Researcher: An exposed proline sits on a strand of the target, an antibiotic biosynthesis monooxygenase from Actinomycetes, and a 90-residue minibinder is placed against it.

Target sequence: MSIVLLVEYTPLEGKKDELLEALTSGAAAVHAEAGCEKYAFHSTKEKVYLIESWADKDALEAHANGEPIKALRAATQDLLAEQASITPLRPAPSGDPQKGTI

Starting binder: DDDDDEDLEIELMLYFSIAKDELNSEKGKEKLLKFFKRKIPNNVDFFEKQYKKQKKKVDKLDDGKDKEAKKILRLILRRFLKLLEEFKSQ

Predicted structure:
């Protein structure tokens, strides 16, 4: 079963655009990781959000300990007001498989 | 319940990985310590098992190449153990 994460990034004042640029510039490396099903950034006026989906816990653990995310954390840690907040989510597939599942 | 334990395990694994990567930052361990304070009181048995698992993983880290990470993670484990002992004595 896929593991879905909602990640909330809180940028330092005036740093949201720089944060989003740094995060999105590393996305291709994450997309290439085994078991990466989704890795998609979004934003509000104040915050950046990431929705990610991993095929299983082993794929997620490999990502969490991998070089792509380590590089992203190093590039972004000084742009954040606090550490990213992470919420694991369970998929609830519904209706059309493409539209009702991330 | 099983769903809650899996979510706790995922959060724990992710926050430990962040703490390992953000070596010199109180920010890097802030969420992990907050997560412990929030979740341990109602999940003592789960966190006792997790403490043992995480201690084994940290003890296996290389003393040379992972020296800084091992040092930081051992400090986090000490606080984890203190929180477990506080709630077991209540």
């Amino acid at each position: 079963m896929s593991i879905v994460l909602l990640v909330e990034y809180t940028p330092l004042e005036g740093k949201k655009d720089e944060l989003l640029e740094a995060l999105t510039s590393g996305a291709a490396a994450v997309h290439a990781e085994a078991g990466c099903e989704k890795y998609a950034f979004h934003s509000t006026k104040e915050k950046v959000y990431l929705i990610e989906s991993w095929a299983d816990k082993d794929a997620l653990e490999a990502h969490a300990n991998g070089e792509p995310i380590k590089a992203l954390r190093a590039a972004t840690q000084d742009l954040l007001a606090e550490q990213a907040s992470i919420t694991p989510l369970r998929p609830a597939p519904s209706g059309d498989p493409q539209k009702g599942t991330i | 319940d099983d769903d809650d334990d899996e979510d706790l395990e995922i959060e724990l694994m992710l926050y430990f990985s962040i703490a390992k990567d953000e070596l010199n930052s109180e920010k890097g361990k802030e969420k992990l310590l907050k997560f412990f304070k929030r979740k341990i009181p109602n999940n003592v048995d789960f966190f006792e098992k997790q403490y043992k698992k995480q201690k084994k993983k940290v003890d296996k880290l290389d003393d040379g190449k992972d020296k800084e990470a091992k040092k930081i993670l051992r400090l986090i484990l000490r606080r984890f153990l203190k929180l477990l002992e506080e709630f077991k004595s209540q």

How do they meet?

Modeller: Every structure and outcome here is computed, with nothing measured. The binder's first helix lies across the target's strand residues I3, L5, I86 and that proline, P88, and its helical residues L60, E61 and A64. Charged residues line the edges, and the binder's second helix reaches the target around Q83.

Researcher: What does I18E do in the binder's first helix?

Modeller: It underperforms the starting design in silico. I18 rests against the target's R73 and Q83, and with glutamate the complex has no reliable placement. Losing that nonpolar contact may matter in this setting, but the new contacts are unknown.

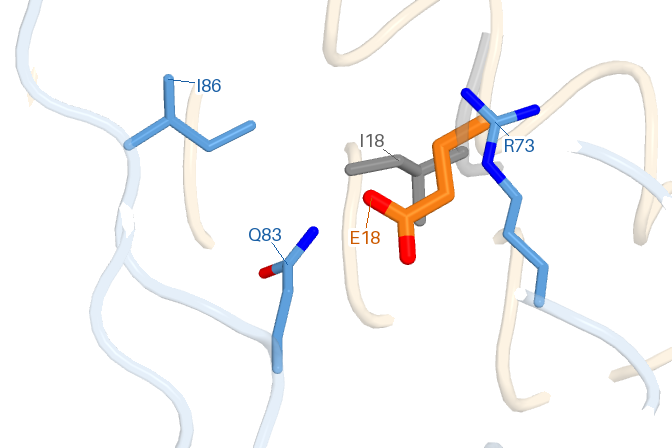
I18E beside target R73, Q83 and I86, with the old side chain gray, the new one orange and target residues blue. Throughout, dashed lines are the polar contacts of just the one model drawn; the text follows the consensus of the predictions, so the two can differ.

Researcher: And E6Y, near the start of that helix?

Modeller: This swap is predicted to be severely damaging. E6 only grazes the target's R90, yet tyrosine leaves the binding position uncertain. So faint a contact does not explain the drop.

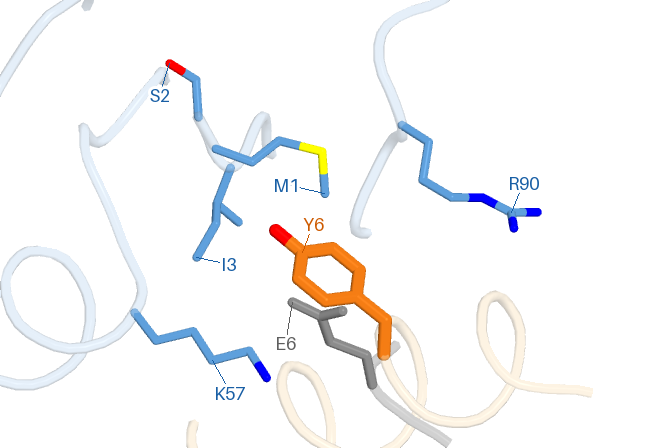
E6Y with target I3, K57 and R90 among the residues drawn.

Researcher: How about M13I, midway along the helix?

Modeller: Binding is predicted to diminish sharply. M13 lies against the target's L60 and E61, and the isoleucine design finds no dependable pose. Isoleucine is shorter and branches near the backbone, so it may fit less easily among these particular neighbours.

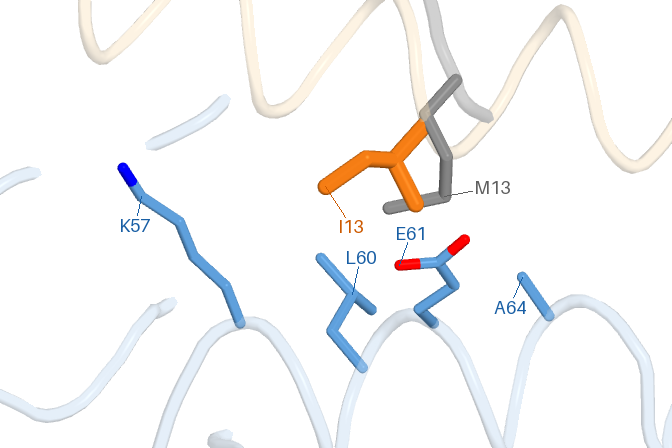
M13I near target K57, L60, E61 and A64.

Researcher: What about K27S in the second helix?

Modeller: It underperforms in silico. K27 hydrogen-bonds to the backbone of the target's L80 and touches A81. Serine probably lacks the reach, though the model cannot place this design with confidence.

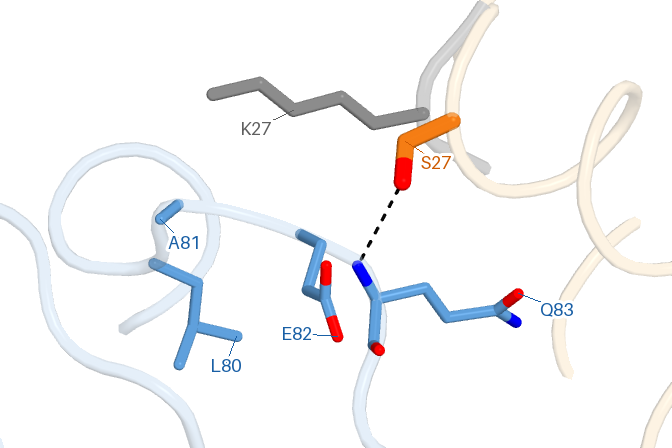
K27S beside target L80, A81, E82 and Q83.

Researcher: And E30A, one turn further on?

Modeller: That is predicted to be damaging. E30 has no consistent contact with the target, so the interface does not explain why alanine makes the pose uncertain.

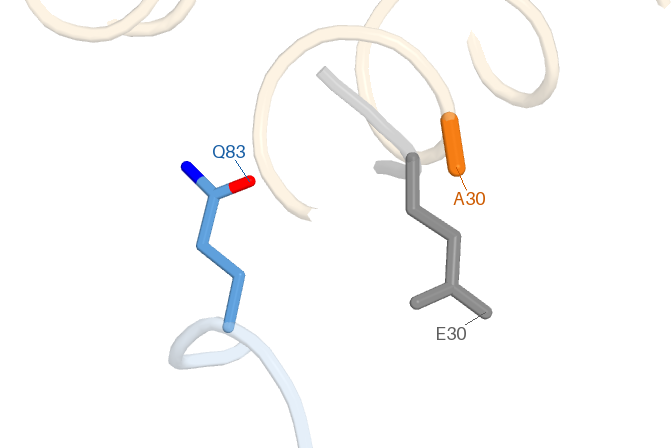
E30A with target Q83.

Researcher: What happens with L14P in the first helix?

Modeller: The design underperforms badly in silico. L14 sits in the hydrophobic patch formed by the target's L5, L60 and I86. Proline offers less surface and cannot donate a helical backbone hydrogen bond, which could explain why no clear pose remains.

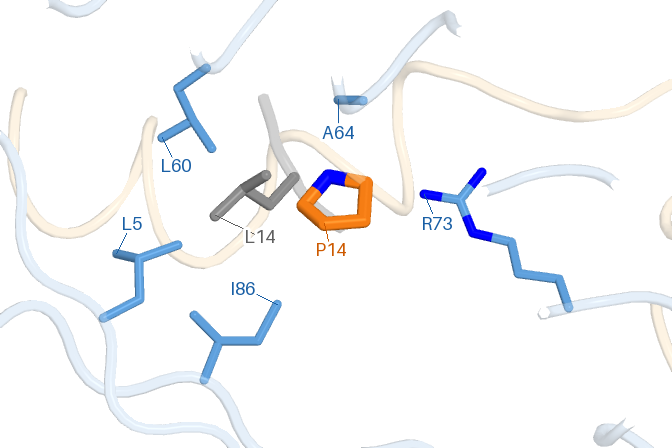
L14P among target L5, L60, A64, R73 and I86.

Researcher: And E11D, on the same helix?

Modeller: A large loss of binding is predicted. E11 leans on the target's P88, while the aspartate design has no settled position. The charge is unchanged, which suggests that length matters: aspartate has one less methylene to lay against the ring.

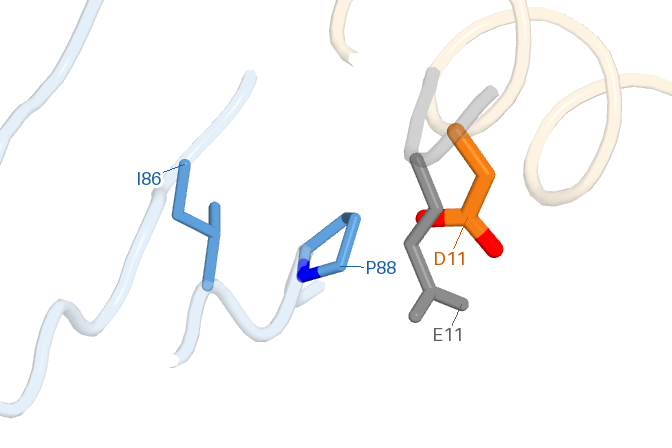
E11D next to target I86 and P88.

Researcher: How do E6D and I10L fare together?

Modeller: The pair is predicted to be highly damaging. I10 fits against the target's I3 and P88, and E6 brushes R90. Both swaps keep the side chain's chemistry but alter its shape. With no trustworthy pose, and neither swap made alone, the blame cannot be divided.

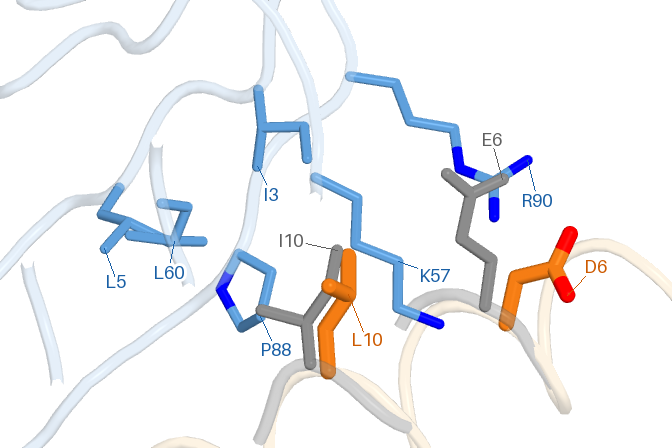
I10L and E6D with target I3, L5, K57, L60, P88 and R90.

Researcher: What about L14I, L23G and K31R?

Modeller: Together they are predicted to boost binding, and this becomes the best design so far. I14 keeps the target's L5 and I86 but lets go of L60. In the binder's loop, L23 has no stable contact, while G23 just brushes the target's Q77. R31 still lies on Q83, but trades lysine's salt bridge to E82 and hydrogen bond to S85 for a hydrogen bond to the backbone of A84.

Elsewhere, binder E6 gains contact with target K57, K20 bonds to N65, and K27 bonds through its backbone to Q83. Binder Y15 loses its hold on I86, and I18 leaves Q83. No single swap can claim the gain.

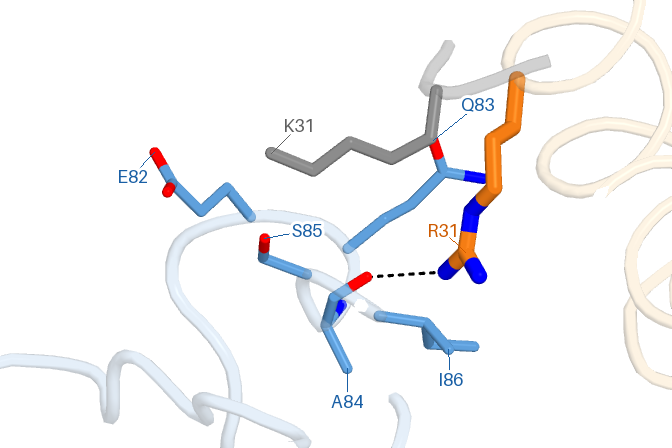
K31R beside target E82, Q83, A84, S85 and I86.

Researcher: Building on those three, what do S17L and R31Q do?

Modeller: They underperform the best design so far in silico. S17 touches the target's A64 and hydrogen-bonds to N65. Leucine touches E61 and A64 but has no hydroxyl for that bond. Q31 gives up Q83 and A84 and bonds to the backbone of I86. The binder shifts, bringing its I14 and Y15 onto target P88 while I10 comes off it and D4 loses a salt bridge to R90. The original polar contacts may help hold the helix in register.

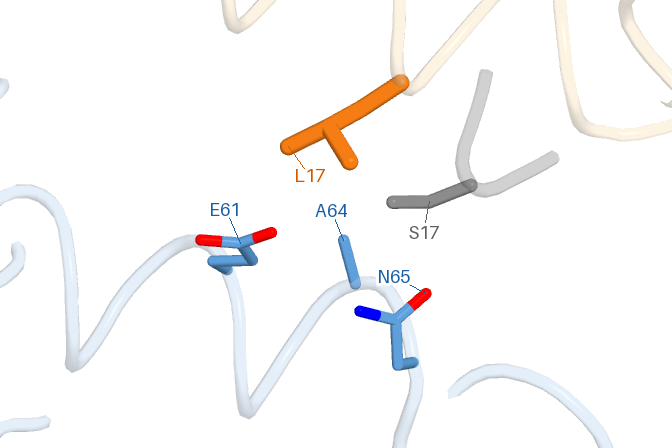
S17L near target E61, A64 and N65.

Researcher: And M13H, Y15E and K27Y?

Modeller: The combination is predicted to diminish binding greatly. Beforehand, M13 covers the target's L60 and E61, Y15 skims I86, and K27 has its backbone bond to Q83. Afterwards there is no credible pose. A polar histidine may suit L60 poorly, but any of the three could contribute.

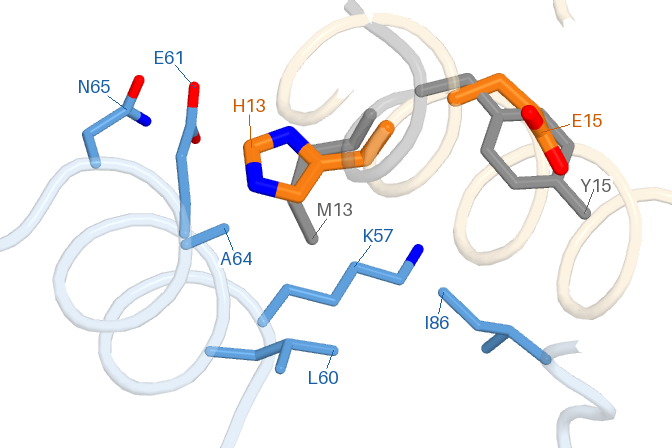
M13H and Y15E, laid onto the earlier design's pose, with target K57, L60, E61, A64, N65 and I86.

Researcher: What comes of E11L, N24I and R74D?

Modeller: This design falls far behind in silico. L11 touches the target's P88, as glutamate does. In the binder's loop, N24 rests on target R73, whereas I24 only grazes Q83. Binder position 74, in the fourth helix, has no lasting target contact with either charge. Binder S17 gains bonds to A64 and R73, but K20 loses N65, and G23 replaces K27 in bonding to Q83. The rearrangement cannot be pinned on one swap.

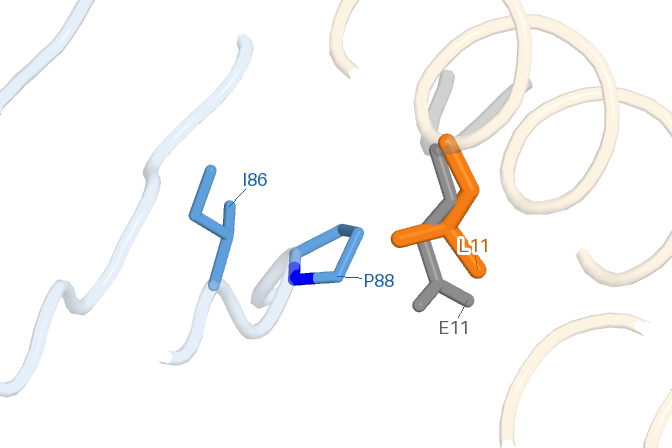
E11L, from the triple swap, beside target I86 and P88.

Researcher: And E11L alone?

Modeller: It is predicted to be advantageous and joins the best design so far. Leucine keeps the target's P88 and adds I86. A nonpolar side chain plausibly suits those two better than an acid, consistent with aspartate's poor showing. The preceding loss therefore points to N24I, R74D or their combination with leucine.

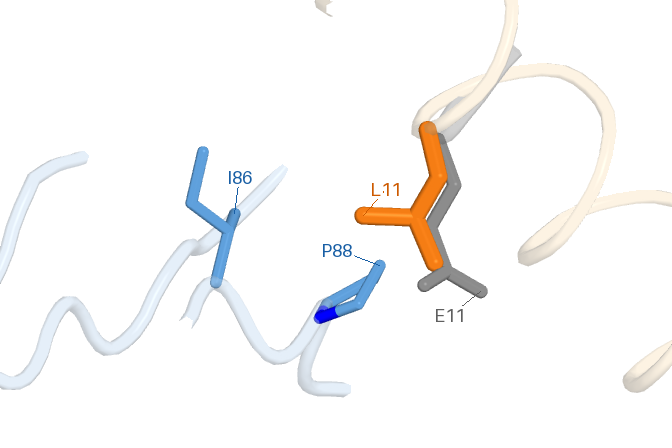
E11L as a single swap beside target I86 and P88.

Researcher: With L11 in place, what about I18P and K27E?

Modeller: They are predicted to be very damaging. I18 touches the target's R73, and K27 now bonds to the backbone of Q77 as well as to Q83. The swapped design cannot be placed reliably. Proline may distort the helix, and glutamate cannot donate a side-chain hydrogen bond to a backbone carbonyl as lysine can.

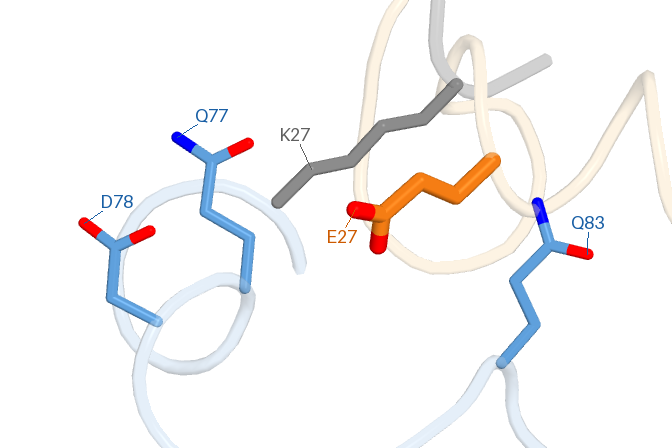
K27E, laid onto the earlier design's pose, with target Q77, D78 and Q83.

Researcher: How about D3L and N24S, both in loops?

Modeller: That design underperforms in silico. Neither D3 nor L3 holds a steady target contact here, while serine at 24 loses asparagine's contact with the target's R73. That loss is a plausible cause, echoing N24I, though neither swap at 24 is isolated.

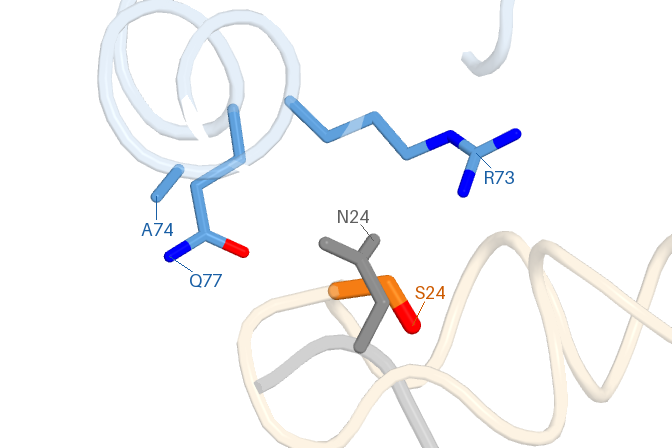
N24S near target R73, A74 and Q77.

Researcher: What does M13E do?

Modeller: A steep fall in binding is predicted. Where methionine covers the target's L60 and E61, glutamate puts a negative charge close to E61, and repulsion is the likely problem. Further away, binder N24 loses target R73, and R31 loses its bond to A84.

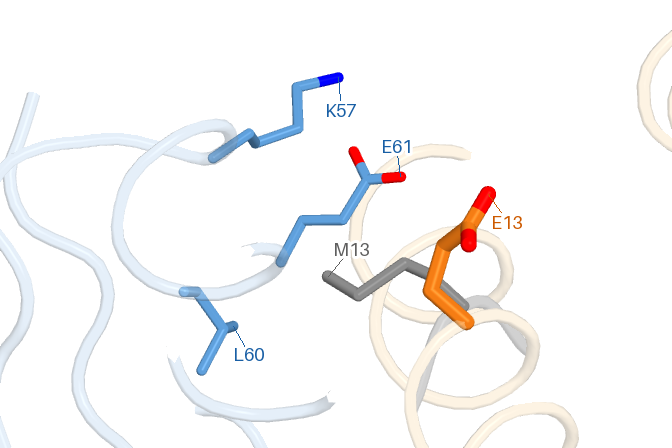
M13E with target K57, L60 and E61.

Researcher: And S17W with K27E?

Modeller: They underperform heavily in silico. S17 sits against the target's A64 and bonds to N65, where tryptophan may be too bulky. K27E again removes the amine that can bond to Q77's backbone. No convincing pose emerges to separate the two effects.

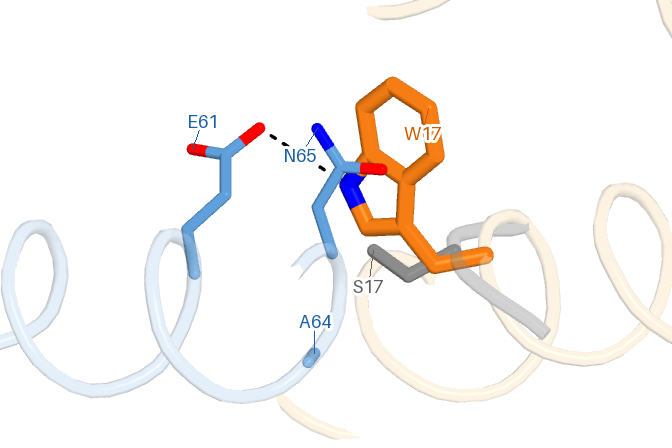
S17W beside target E61, A64 and N65.

Researcher: What about M13I and I18E together?

Modeller: The pair outperforms the best design so far in silico and is carried forward. I13 retains the target's L60 and E61 and adds K57. E18 only brushes R73 and I86, whereas isoleucine rests on R73, so a new salt bridge is not the explanation. Binder D4 also gains packing against target R90, and E9 against K57.

Each swap alone is unfavourable in the starting design. Their effect evidently depends on each other or on the swaps already adopted, and the contacts do not show which.

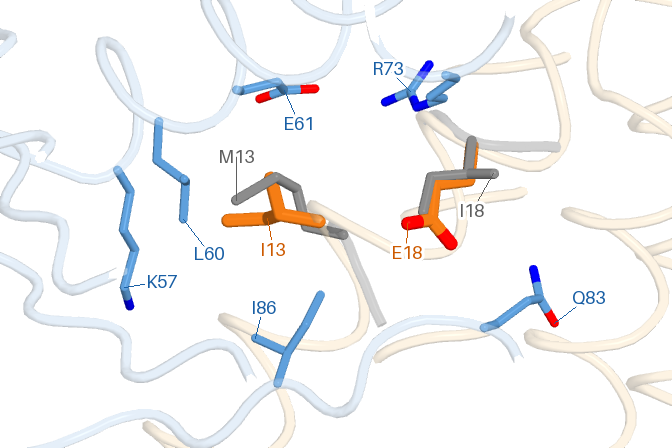
M13I and I18E with target K57, L60, E61, R73, Q83 and I86.

Researcher: And D21Y, in the loop after the first helix?

Modeller: It is predicted to diminish binding. D21 touches the target's K70 and forms a salt bridge with R73. Tyrosine touches N65 and K70 but loses the bridge, and binder N24 also leaves R73, I14 leaves L60 and D4 loses its packing on R90. An acid seems better suited to this basic patch.

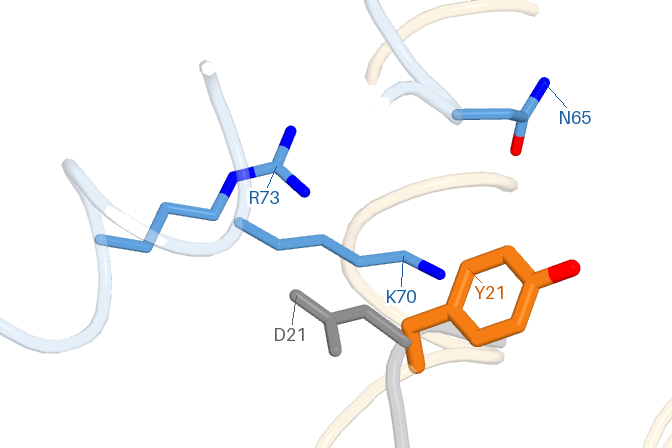
D21Y among target N65, K70 and R73.

Researcher: Which design is best overall?

Modeller: The one carrying E11L, M13I, L14I, I18E, L23G and K31R. It far outperforms the start in silico, with a confidently modelled interface.

Final binder: DDDDDEDLEILLIIYFSEAKDEGNSEKGKERLLKFFKRKIPNNVDFFEKQYKKQKKKVDKLDDGKDKEAKKILRLILRRFLKLLEEFKSQ

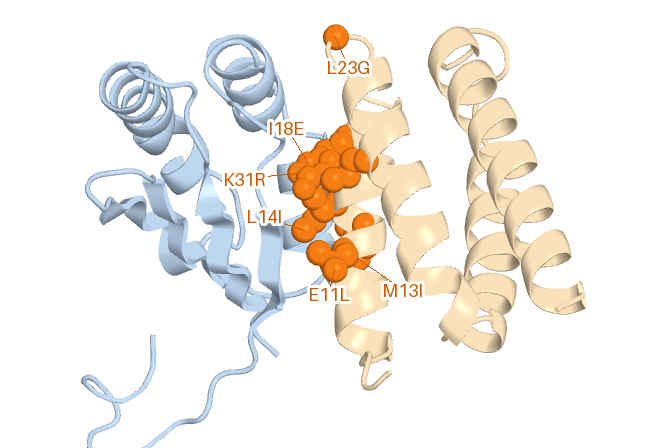
The final complex, with the target pale blue, the binder pale orange and side chains that differ from the start as orange spheres.

Researcher: What does this target want from a binder?

Modeller: The predictions favour a helix with an aliphatic face: I10 on the target's I3 and P88, L11 on I86 and P88, I13 on K57, L60 and E61, and I14 on L5, L60 and I86. Acids flank that face, with binder D4 and D7 pairing with target R90, E6 and E9 with K57, and D21 with R73.

They also favour polar side chains of suitable reach: a small S17 and a long K20 bonding to the target's N65, N24 against R73, and K27 and R31 bonding to the backbone at Q77 and A84. They disfavour proline in the first helix, an acid at binder position 13 or a shortened one at 11 and, less certainly, bulk at 17 or loss of lysine at 27. Isoleucine at 13 and glutamate at 18 are favoured only as a pair in the improved design, so a swap needs judging alongside its neighbours.